# Side-chain preferences at a nanobody interface with YxiS

The target is YxiS, a protein from the Bacillaceae, and the chain considered here may represent a single domain of it.

Target sequence: MKDRVIENYQRDEEMMILIFAQWCVNHDLNPVDIYERAYPSQKNNEALKKAIDLTVSKEEADHIPNETLLAALSMFGNEELAFVVSEIKKKG

The binder is a nanobody (VHH) of 121 residues, with this starting sequence: AVQLQASGGGFVQPGGSLRLSCAASGFQVILYNMGWFRQAPGKEREFVSSIDAPEGGTNYADSVKGRFTISRDNSKNTVYLQMNSLRAEDTATYYCAKLKPGSERGDVSYWGQGTQVTVSS

Predicted complex (target, then binder):
Amino acid sequence: MKDRVIENYQRDEEMMILIFAQWCVNHDLNPVDIYERAYPSQKNNEALKKAIDLTVSKEEADHIPNETLLAALSMFGNEELAFVVSEIKKKG
Amino acid sequence: AVQLQASGGGFVQPGGSLRLSCAASGFQVILYNMGWFRQAPGKEREFVSSIDAPEGGTNYADSVKGRFTISRDNSKNTVYLQMNSLRAEDTATYYCAKLKPGSERGDVSYWGQGTQVTVSS
């Protein structure tokens, strides 16, 4: 894993959420559905809505390695979401 | 609308330093490989450096390794090129670019306007 993901966030949770949302798009997953699997009590996440608006088609975006996403989620304390993501990739 | 605004060029003595900035609008730089290229008069545009989406891995042309550093500030949607130990052969117009998916060195989807760097006594 490259350490550059950690440096580029600079404690900006919004960029972590954008990477998660784009990762979902790249894998034909609905970011809201995946987020709700990890956090079922959080139904109206404005930061996620903003991130979804900033995503692009998977044909436009570069590849986001799974380990890059998992490291970013763990750095910001999103262990439940990291677990959900890791379970998806075990089947995939 | 995609825009890339490069700035920070100028005149500098050999051995000096400059920092170029590339402010992007219309897209998020963390989602794309971004690069710097340069073109001296009468020569082909050549690769200088790139930074990978989103992990931030970097690549450099051999001629600039150890002297130039590419970086990114995602909160400002801006890419930088720190140029140290400048030489006369670094004189060129420098261009910021959004790269096509999977490209680290070559395929550009969008070119910014250039900024002139002149290294001379």
């Amino acid at each position: 894993m490259k350490d550059r993901v950690i440096e580029n966030y600079q404690r900006d949770e919004e960029m972590m959420i954008l990477i998660f949302a784009q990762w979902c798009v790249n894998h034909d997953l609905n970011p809201v559905d995946i987020y709700e699997r990890a956090y079922p009590s959080q139904k109206n996440n404005e930061a996620l809505k903003k991130a979804i608006d900033l995503t692009v088609s998977k044909e436009e975006a570069d590849h986001i390695p799974n380990e890059t996403l998992l490291a970013a989620l763990s750095m910001f304390g999103n262990e439940e979401l990291a677990f959900v993501v890791s379970e998806i990739k075990k089947k995939g | 609308a995609v825009q890339l605004q490069a700035s920070g060029g100028g005149f500098v003595q050999p051995g000096g330093s400059l920092r170029l900035s590339c402010a992007a609008s219309g897209f998020q730089v963390i989602l794309y490989n971004m690069g710097w290229f340069r073109q001296a008069p009468g020569k082909e545009r050549e690769f200088v450096s790139s930074i990978d989406a989103p992990e931030g891995g970097t690549n450099y042309a051999d001629s600039v390794k150890g002297r130039f550093t590419i970086s990114r500030d995602n909160s400002k949607n801006t890419v930088y090129l720190q140029m140290n130990s400048l030489r006369a052969e670094d004189t060129a117009t420098y261009y910021c670019a959004k790269l096509k998916p999977g490209s680290e060195r070559g395929d550009v989807s969008y070119w910014g306007q250039g900024t002139q760097v002149t290294v001379s006594s």

The site on YxiS combines helical residues (R11, M15, L18, I19, Q22, L54 and T68) with loop residues (V56, E59, E60, A61, D62 and I64). All structures and binding outcomes described here are computed predictions, not measurements. Numbering runs sequentially along each chain and follows no antibody scheme. Each candidate is compared with the parent sequence, meaning the best design up to that point, and residues belong to the binder unless assigned to the target.

## The CDRs across the helical face and acidic loop

The first candidate carries L31→N/N33→R/T58→E. In CDR1, L31 rests against target L18 and Q22 and N33 hydrogen-bonds to target D62, while T58 in CDR2 has no stable partner. Together these mutations are predicted to weaken binding. The variant cannot be placed reliably on the target. Loss of the nonpolar leucine is a plausible cause, but its effect cannot be separated from the other two.

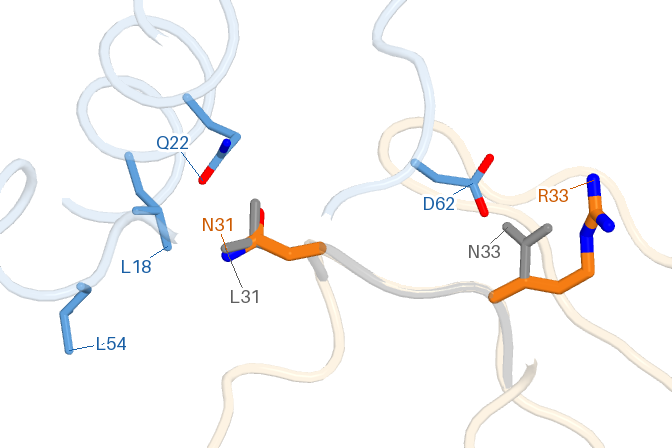
L31→N/N33→R laid onto the parent pose near target L18, Q22 and D62, with old side chains gray, new ones orange and target residues blue. In every panel, a dashed line is a polar contact in that particular model; the description keeps to bonds found in a majority of the models.

Y32→K/P54→L/G56→D alters a tyrosine that grazes target V56 and E60, a CDR2 proline lying against target I19 and I64, and a glycine with no lasting contact. The result is likely a poorer binder than the parent sequence. No dependable pose emerges, so contacts cannot show which mutation is responsible.

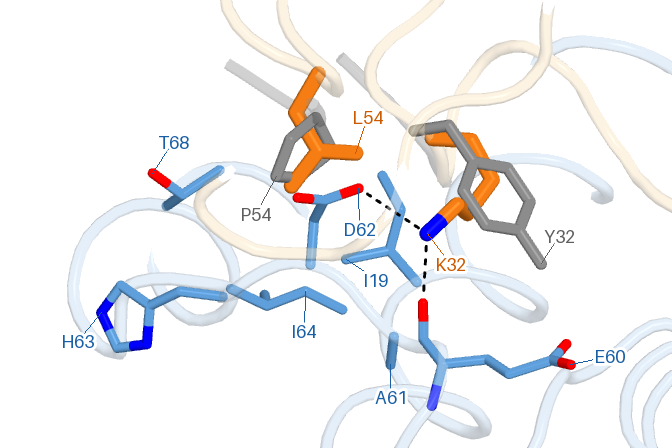
P54→L and Y32→K, with target I19, E60, D62 and I64.

K98→E reverses the charge of a CDR3 lysine that only just reaches target E60. Probably, it leaves the nanobody binding less tightly. Its bound geometry is uncertain, but repulsion is a reasonable inference, since a carboxylate replaces a positive charge beside an already acidic loop.

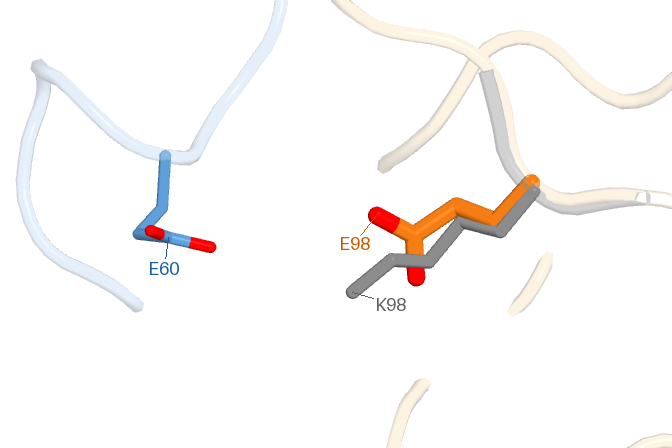
K98→E laid onto the parent pose beside target E60.

Q28→L replaces a CDR1 glutamine that lies against target L18 and L54. In terms of predicted binding, this variant is impaired, and it has no well-defined pose. Two leucine neighbours might seem to invite a third, but the shape or polar tip of glutamine may matter more than added hydrophobicity.

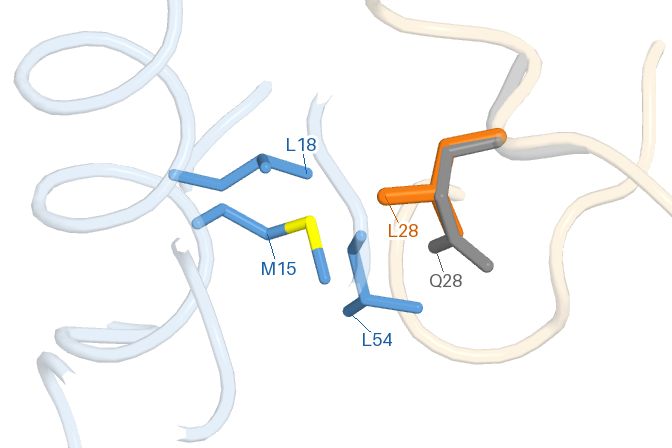
Q28→L laid onto the parent pose among target M15, L18 and L54.

Q28→L/E55→Q/P101→T joins that mutation to two others. E55 in CDR2 brushes target V5, P65 and T68, and P101 in CDR3 sits against target E60, A61 and D62. The combination is expected to weaken binding to the target. Its new contacts are unresolved, although Q28→L, already unfavourable alone, could suffice to explain the loss.

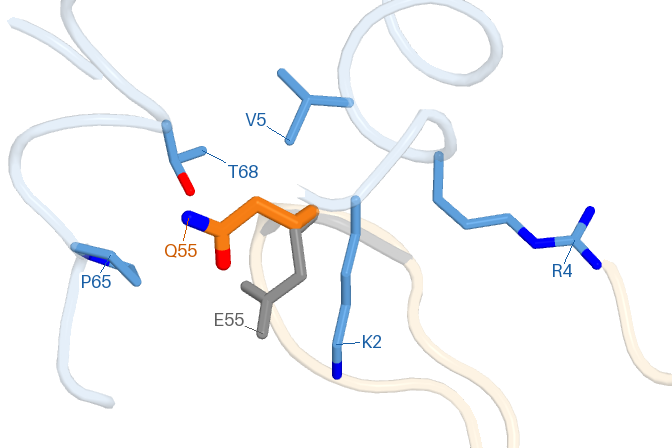
E55→Q laid onto the parent pose near target V5, P65 and T68.

P54→V changes only the proline that meets target I19 and I64. This candidate is likely a better binder, and it becomes the parent sequence. Valine keeps both isoleucine contacts, while the pose shifts and E55 settles against target T68. A compact aliphatic side chain suits this nonpolar patch, and removing the backbone constraint of proline may let CDR2 fit more closely.

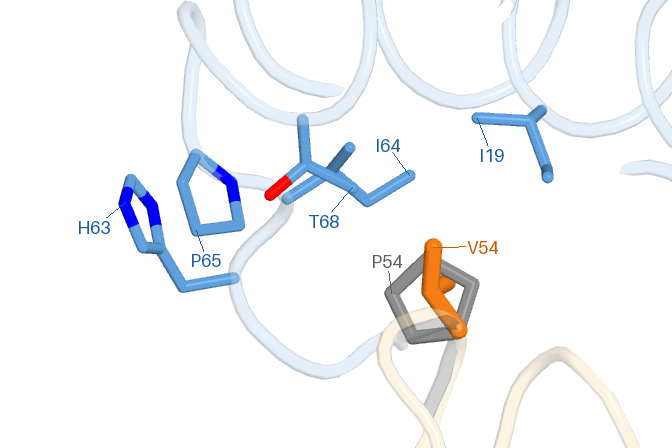
P54→V with target I19, I64, P65 and T68.

## Contacts around target L18

L31→I exchanges the leucine on target L18 and Q22 for its isomer. The nanobody probably binds far less tightly as a result, and no trustworthy pose is obtained. Because size and hydrophobicity hardly change, shape is the likely issue: isoleucine branches closer to the backbone and may not fit the same space.

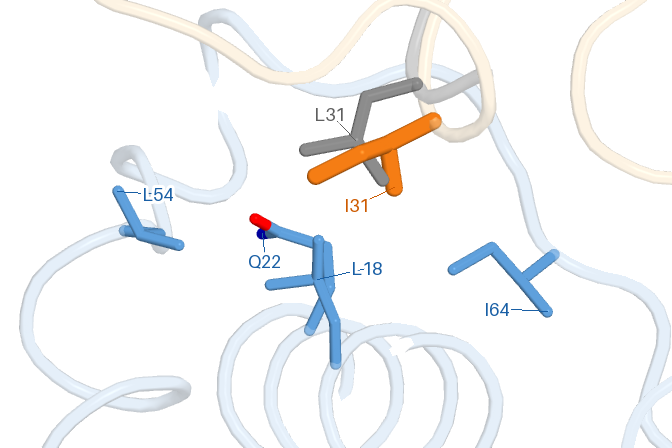
L31→I with target L18, Q22, L54 and I64.

Q28→P/A53→T/E55→I affects the glutamine on target L18 and L54, an alanine against target D62, and the glutamate that now touches target P65 and hydrogen-bonds to target T68. Modelled binding is severely impaired. The complex is poorly defined, and although isoleucine cannot supply a side-chain hydrogen bond, any of the three mutations may contribute.

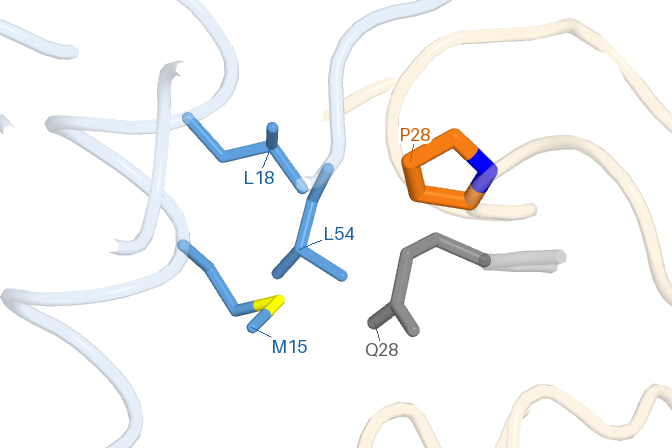
Q28→P with target M15, L18 and L54.

Q28→D puts a shorter, charged side chain in place of the glutamine on target L18 and L54. This CDR1 mutation is predicted to weaken binding greatly. There is no reliable pose to inspect, but stripping water from a carboxylate beside two leucines would be costly.

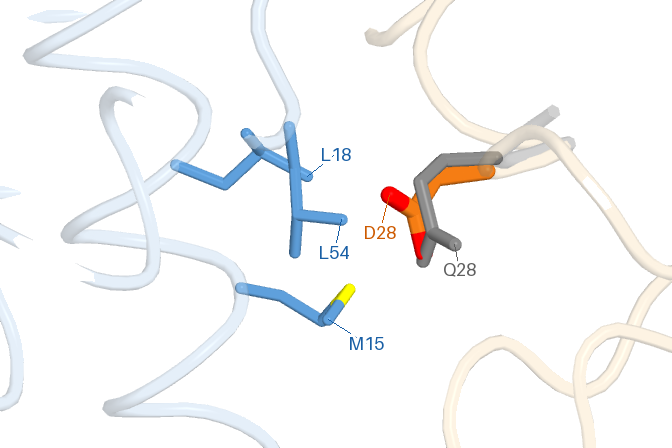
Q28→D beside target M15, L18 and L54.

## The target D62 loop and the neighbouring leucines

In Y32→F/N33→T/P101→S, the original tyrosine skims target V56, E60 and D62, the asparagine now only grazes target D62, and the proline rests on target E60 and D62. The candidate is likely a better binder than the parent sequence, and all three mutations are carried forward with V54. In a shifted pose, F32 packs against target V56 and T33 hydrogen-bonds to target D62. S101 also touches that aspartate and bonds to the backbone of target E60 and A61, while G102 loses its backbone hydrogen bond to target D62. Nonpolar packing and the new polar contacts could both contribute.

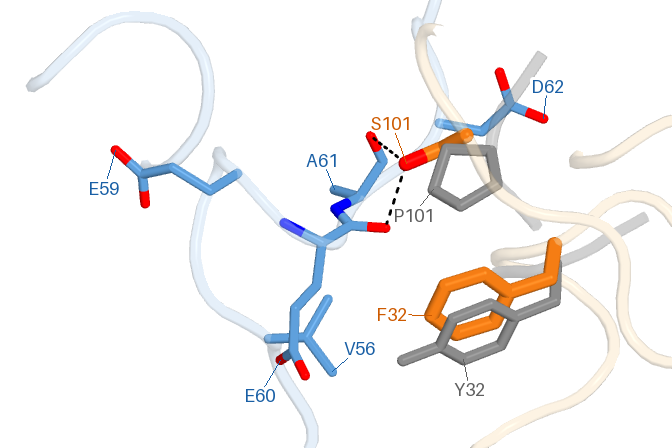
P101→S and Y32→F with target V56, E60, A61 and D62.

Q28→P/A53→S/V108→A changes the glutamine on target L18 and L54, the alanine on target D62, and a CDR3 valine without a steady partner. Probably, the nanobody binds about as tightly as before, and the parent sequence is retained. P28 keeps both leucine contacts, and S53 and S101 gain hydrogen bonds to target D62. However, S101 loses its bond to target A61, and V54 trades target I64 for target T68. These gains and losses may cancel.

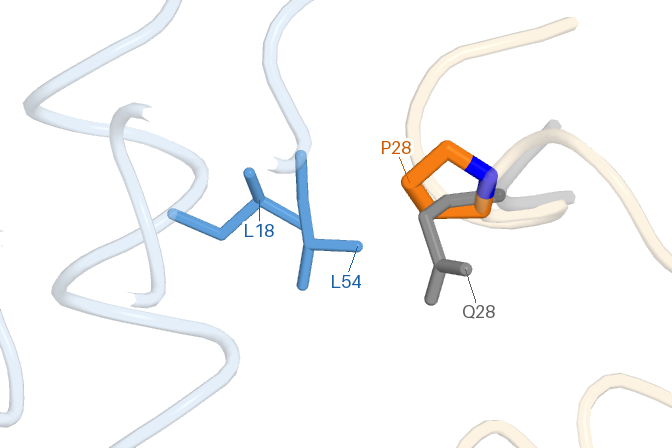
Q28→P with target L18 and L54.

Q28→F introduces an aromatic ring where glutamine meets target L18 and L54. Predicted binding is strongly impaired, and the variant finds no convincing placement. Taken with the leucine and aspartate results, this suggests a position sensitive to both nonpolar bulk and negative charge.

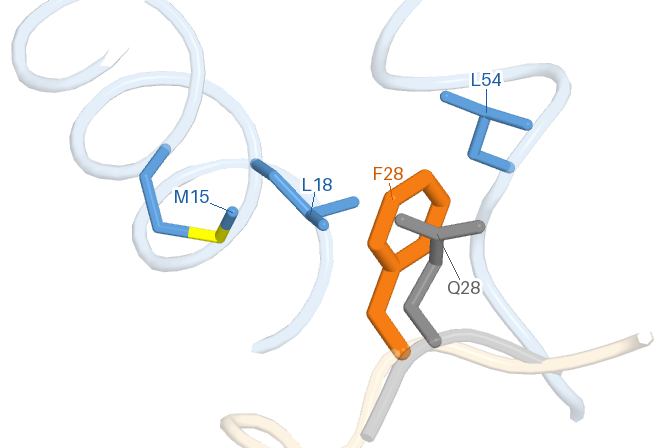
Q28→F with target M15, L18 and L54.

T33→N restores the starting residue where threonine hydrogen-bonds to target D62. This reversion is computed to leave binding essentially as it is, and it is not kept. N33 makes a backbone hydrogen bond to target D62, and G102 regains its own. Threonine itself therefore seems unnecessary for the earlier gain.

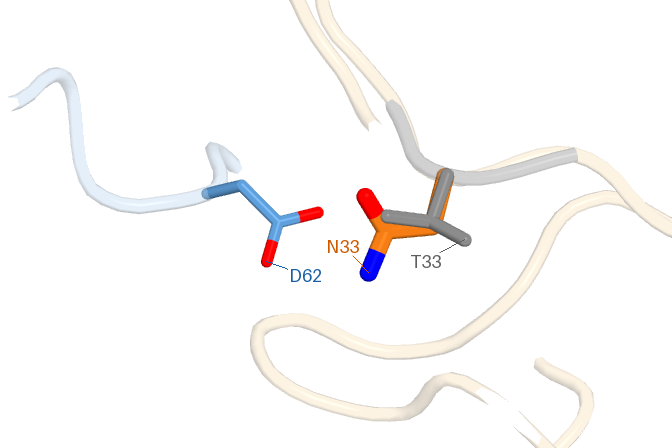
T33→N beside target D62.

V29→I/T33→H/S101→P alters a CDR1 valine with no consistent contact, the threonine bonded to target D62, and the serine that touches target D62 and bonds to the backbone of target E60 and A61. This is likely a better binder, and it becomes the parent sequence. H33 both hydrogen-bonds to and lies against target D62, P101 covers target E60, A61 and D62, and the G102 backbone bond returns. I29 still has no steady partner. The imidazole may help by offering a polar group and a packing surface together, although its contribution is not isolated.

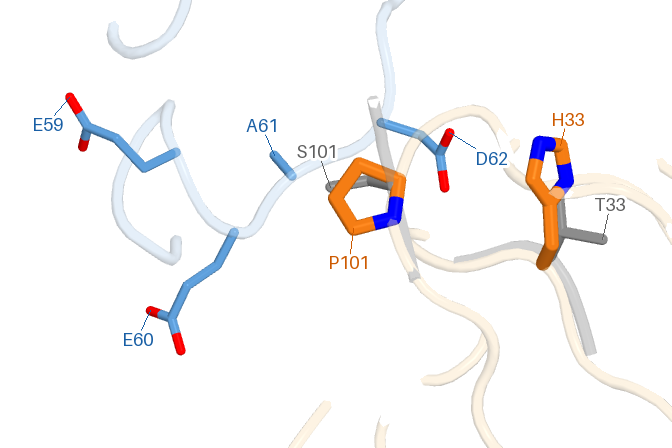
S101→P and T33→H with target E59, E60, A61 and D62.

## CDR1 and the CDR3 backbone

Q28→L/K100→H/G102→V replaces the glutamine on target L18 and L54, a lysine in marginal contact with target D62, and the glycine whose backbone bonds to that aspartate. It probably leaves the nanobody binding much less tightly. The pose is indeterminate. Leucine at 28 is unfavourable in the starting design, and valine may also disallow a backbone conformation open to glycine.

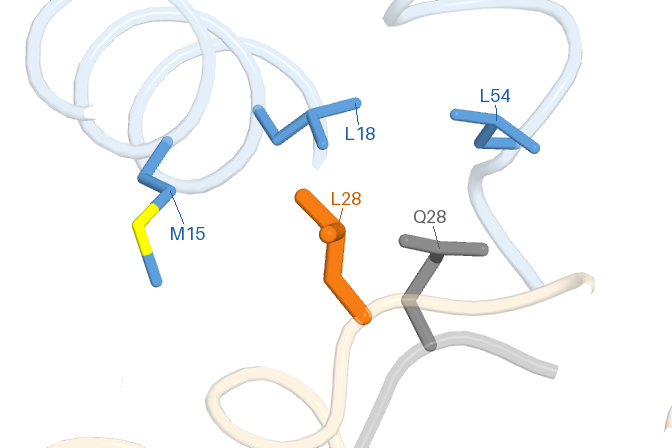
Q28→L with target M15, L18 and L54.

Q28→P/F32→H/H33→N changes the residues contacting, respectively, target L18 and L54, target V56, and target D62. Computed binding is greatly impaired. The pose shifts, yet all three keep their partners, with N33 retaining a hydrogen bond but not the packing of histidine. The contacts do little to explain so large a loss. Since P28 and N33 are tolerated in earlier candidates, the more polar ring at 32 is a suspect, though an unproven one.

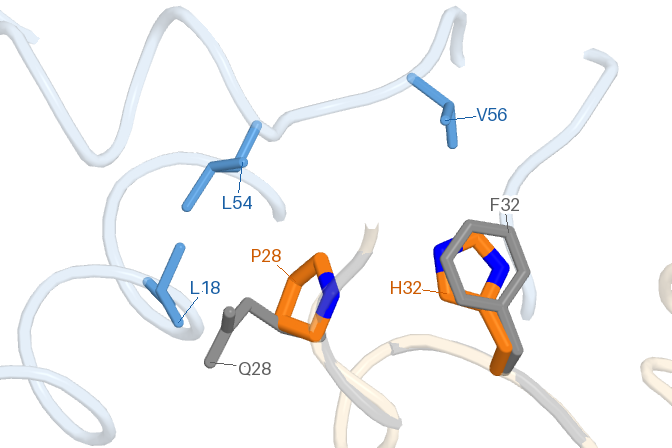
Q28→P and F32→H near target L18, L54 and V56, with the parent laid onto the new pose.

I30→M/L31→I/H33→Y replaces the isoleucine on target M15 and I19, the leucine on target L18 and Q22, and the histidine on target D62. These CDR1 mutations are predicted to weaken binding sharply. No new contacts can be assigned with confidence. L31→I is very costly alone and could account for the result, leaving the effects of methionine and tyrosine unknown.

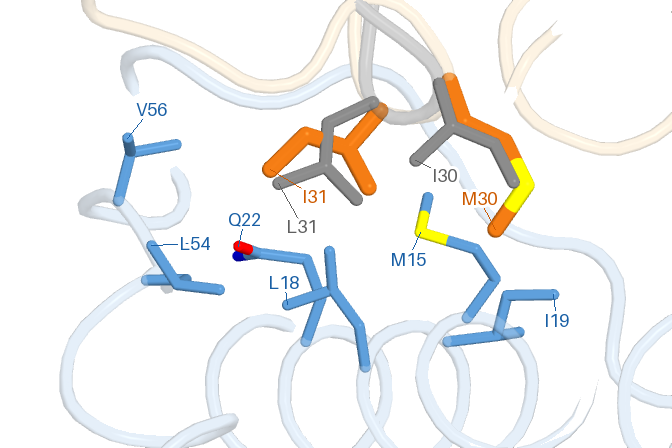
L31→I and I30→M with target M15, L18, I19 and Q22.

## The interface as a whole

The best design in the series differs from the start by V29→I/Y32→F/N33→H/P54→V. It is predicted to bind far better than the starting design, with moderate confidence in the modelled interface.

Final sequence: AVQLQASGGGFVQPGGSLRLSCAASGFQIILFHMGWFRQAPGKEREFVSSIDAVEGGTNYADSVKGRFTISRDNSKNTVYLQMNSLRAEDTATYYCAKLKPGSERGDVSYWGQGTQVTVSS

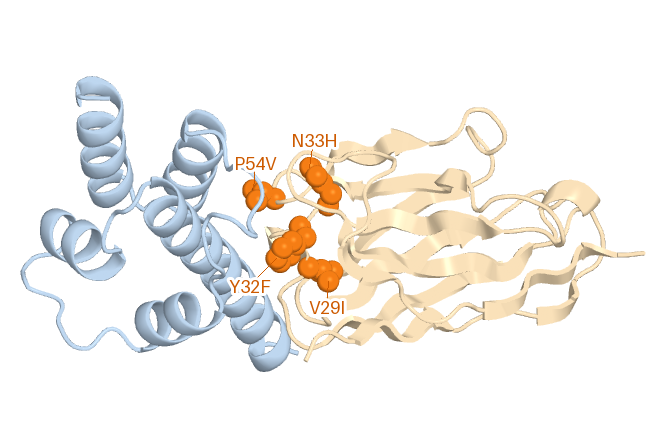
The whole final complex, with the target pale blue, the binder pale orange and side chains that differ from the start as orange spheres.

On the nonpolar surface of YxiS, the predictions favour closely fitting side chains: I30 on target M15 and I19, L31 on target L18 and Q22, F32 on target V56, and V54 on target I19 and I64. Of the retained mutations, only P54→V has its benefit shown in isolation. Glutamine suits position 28 against target L18 and L54, with proline tolerated in one combination. Around these contacts, E55 hydrogen-bonds to target T68, and framework residues N74 and S75 meet target M15 and R11, respectively.

At the acidic loop, the favoured arrangement surrounds target D62 with a hydrogen-bonding residue at 33, histidine in the best design, a small residue at 53, proline or serine at 101, and the backbone of G102. The predictions argue against leucine, phenylalanine or aspartate at 28, isoleucine at 31, and a negative charge at 98 beside target E60.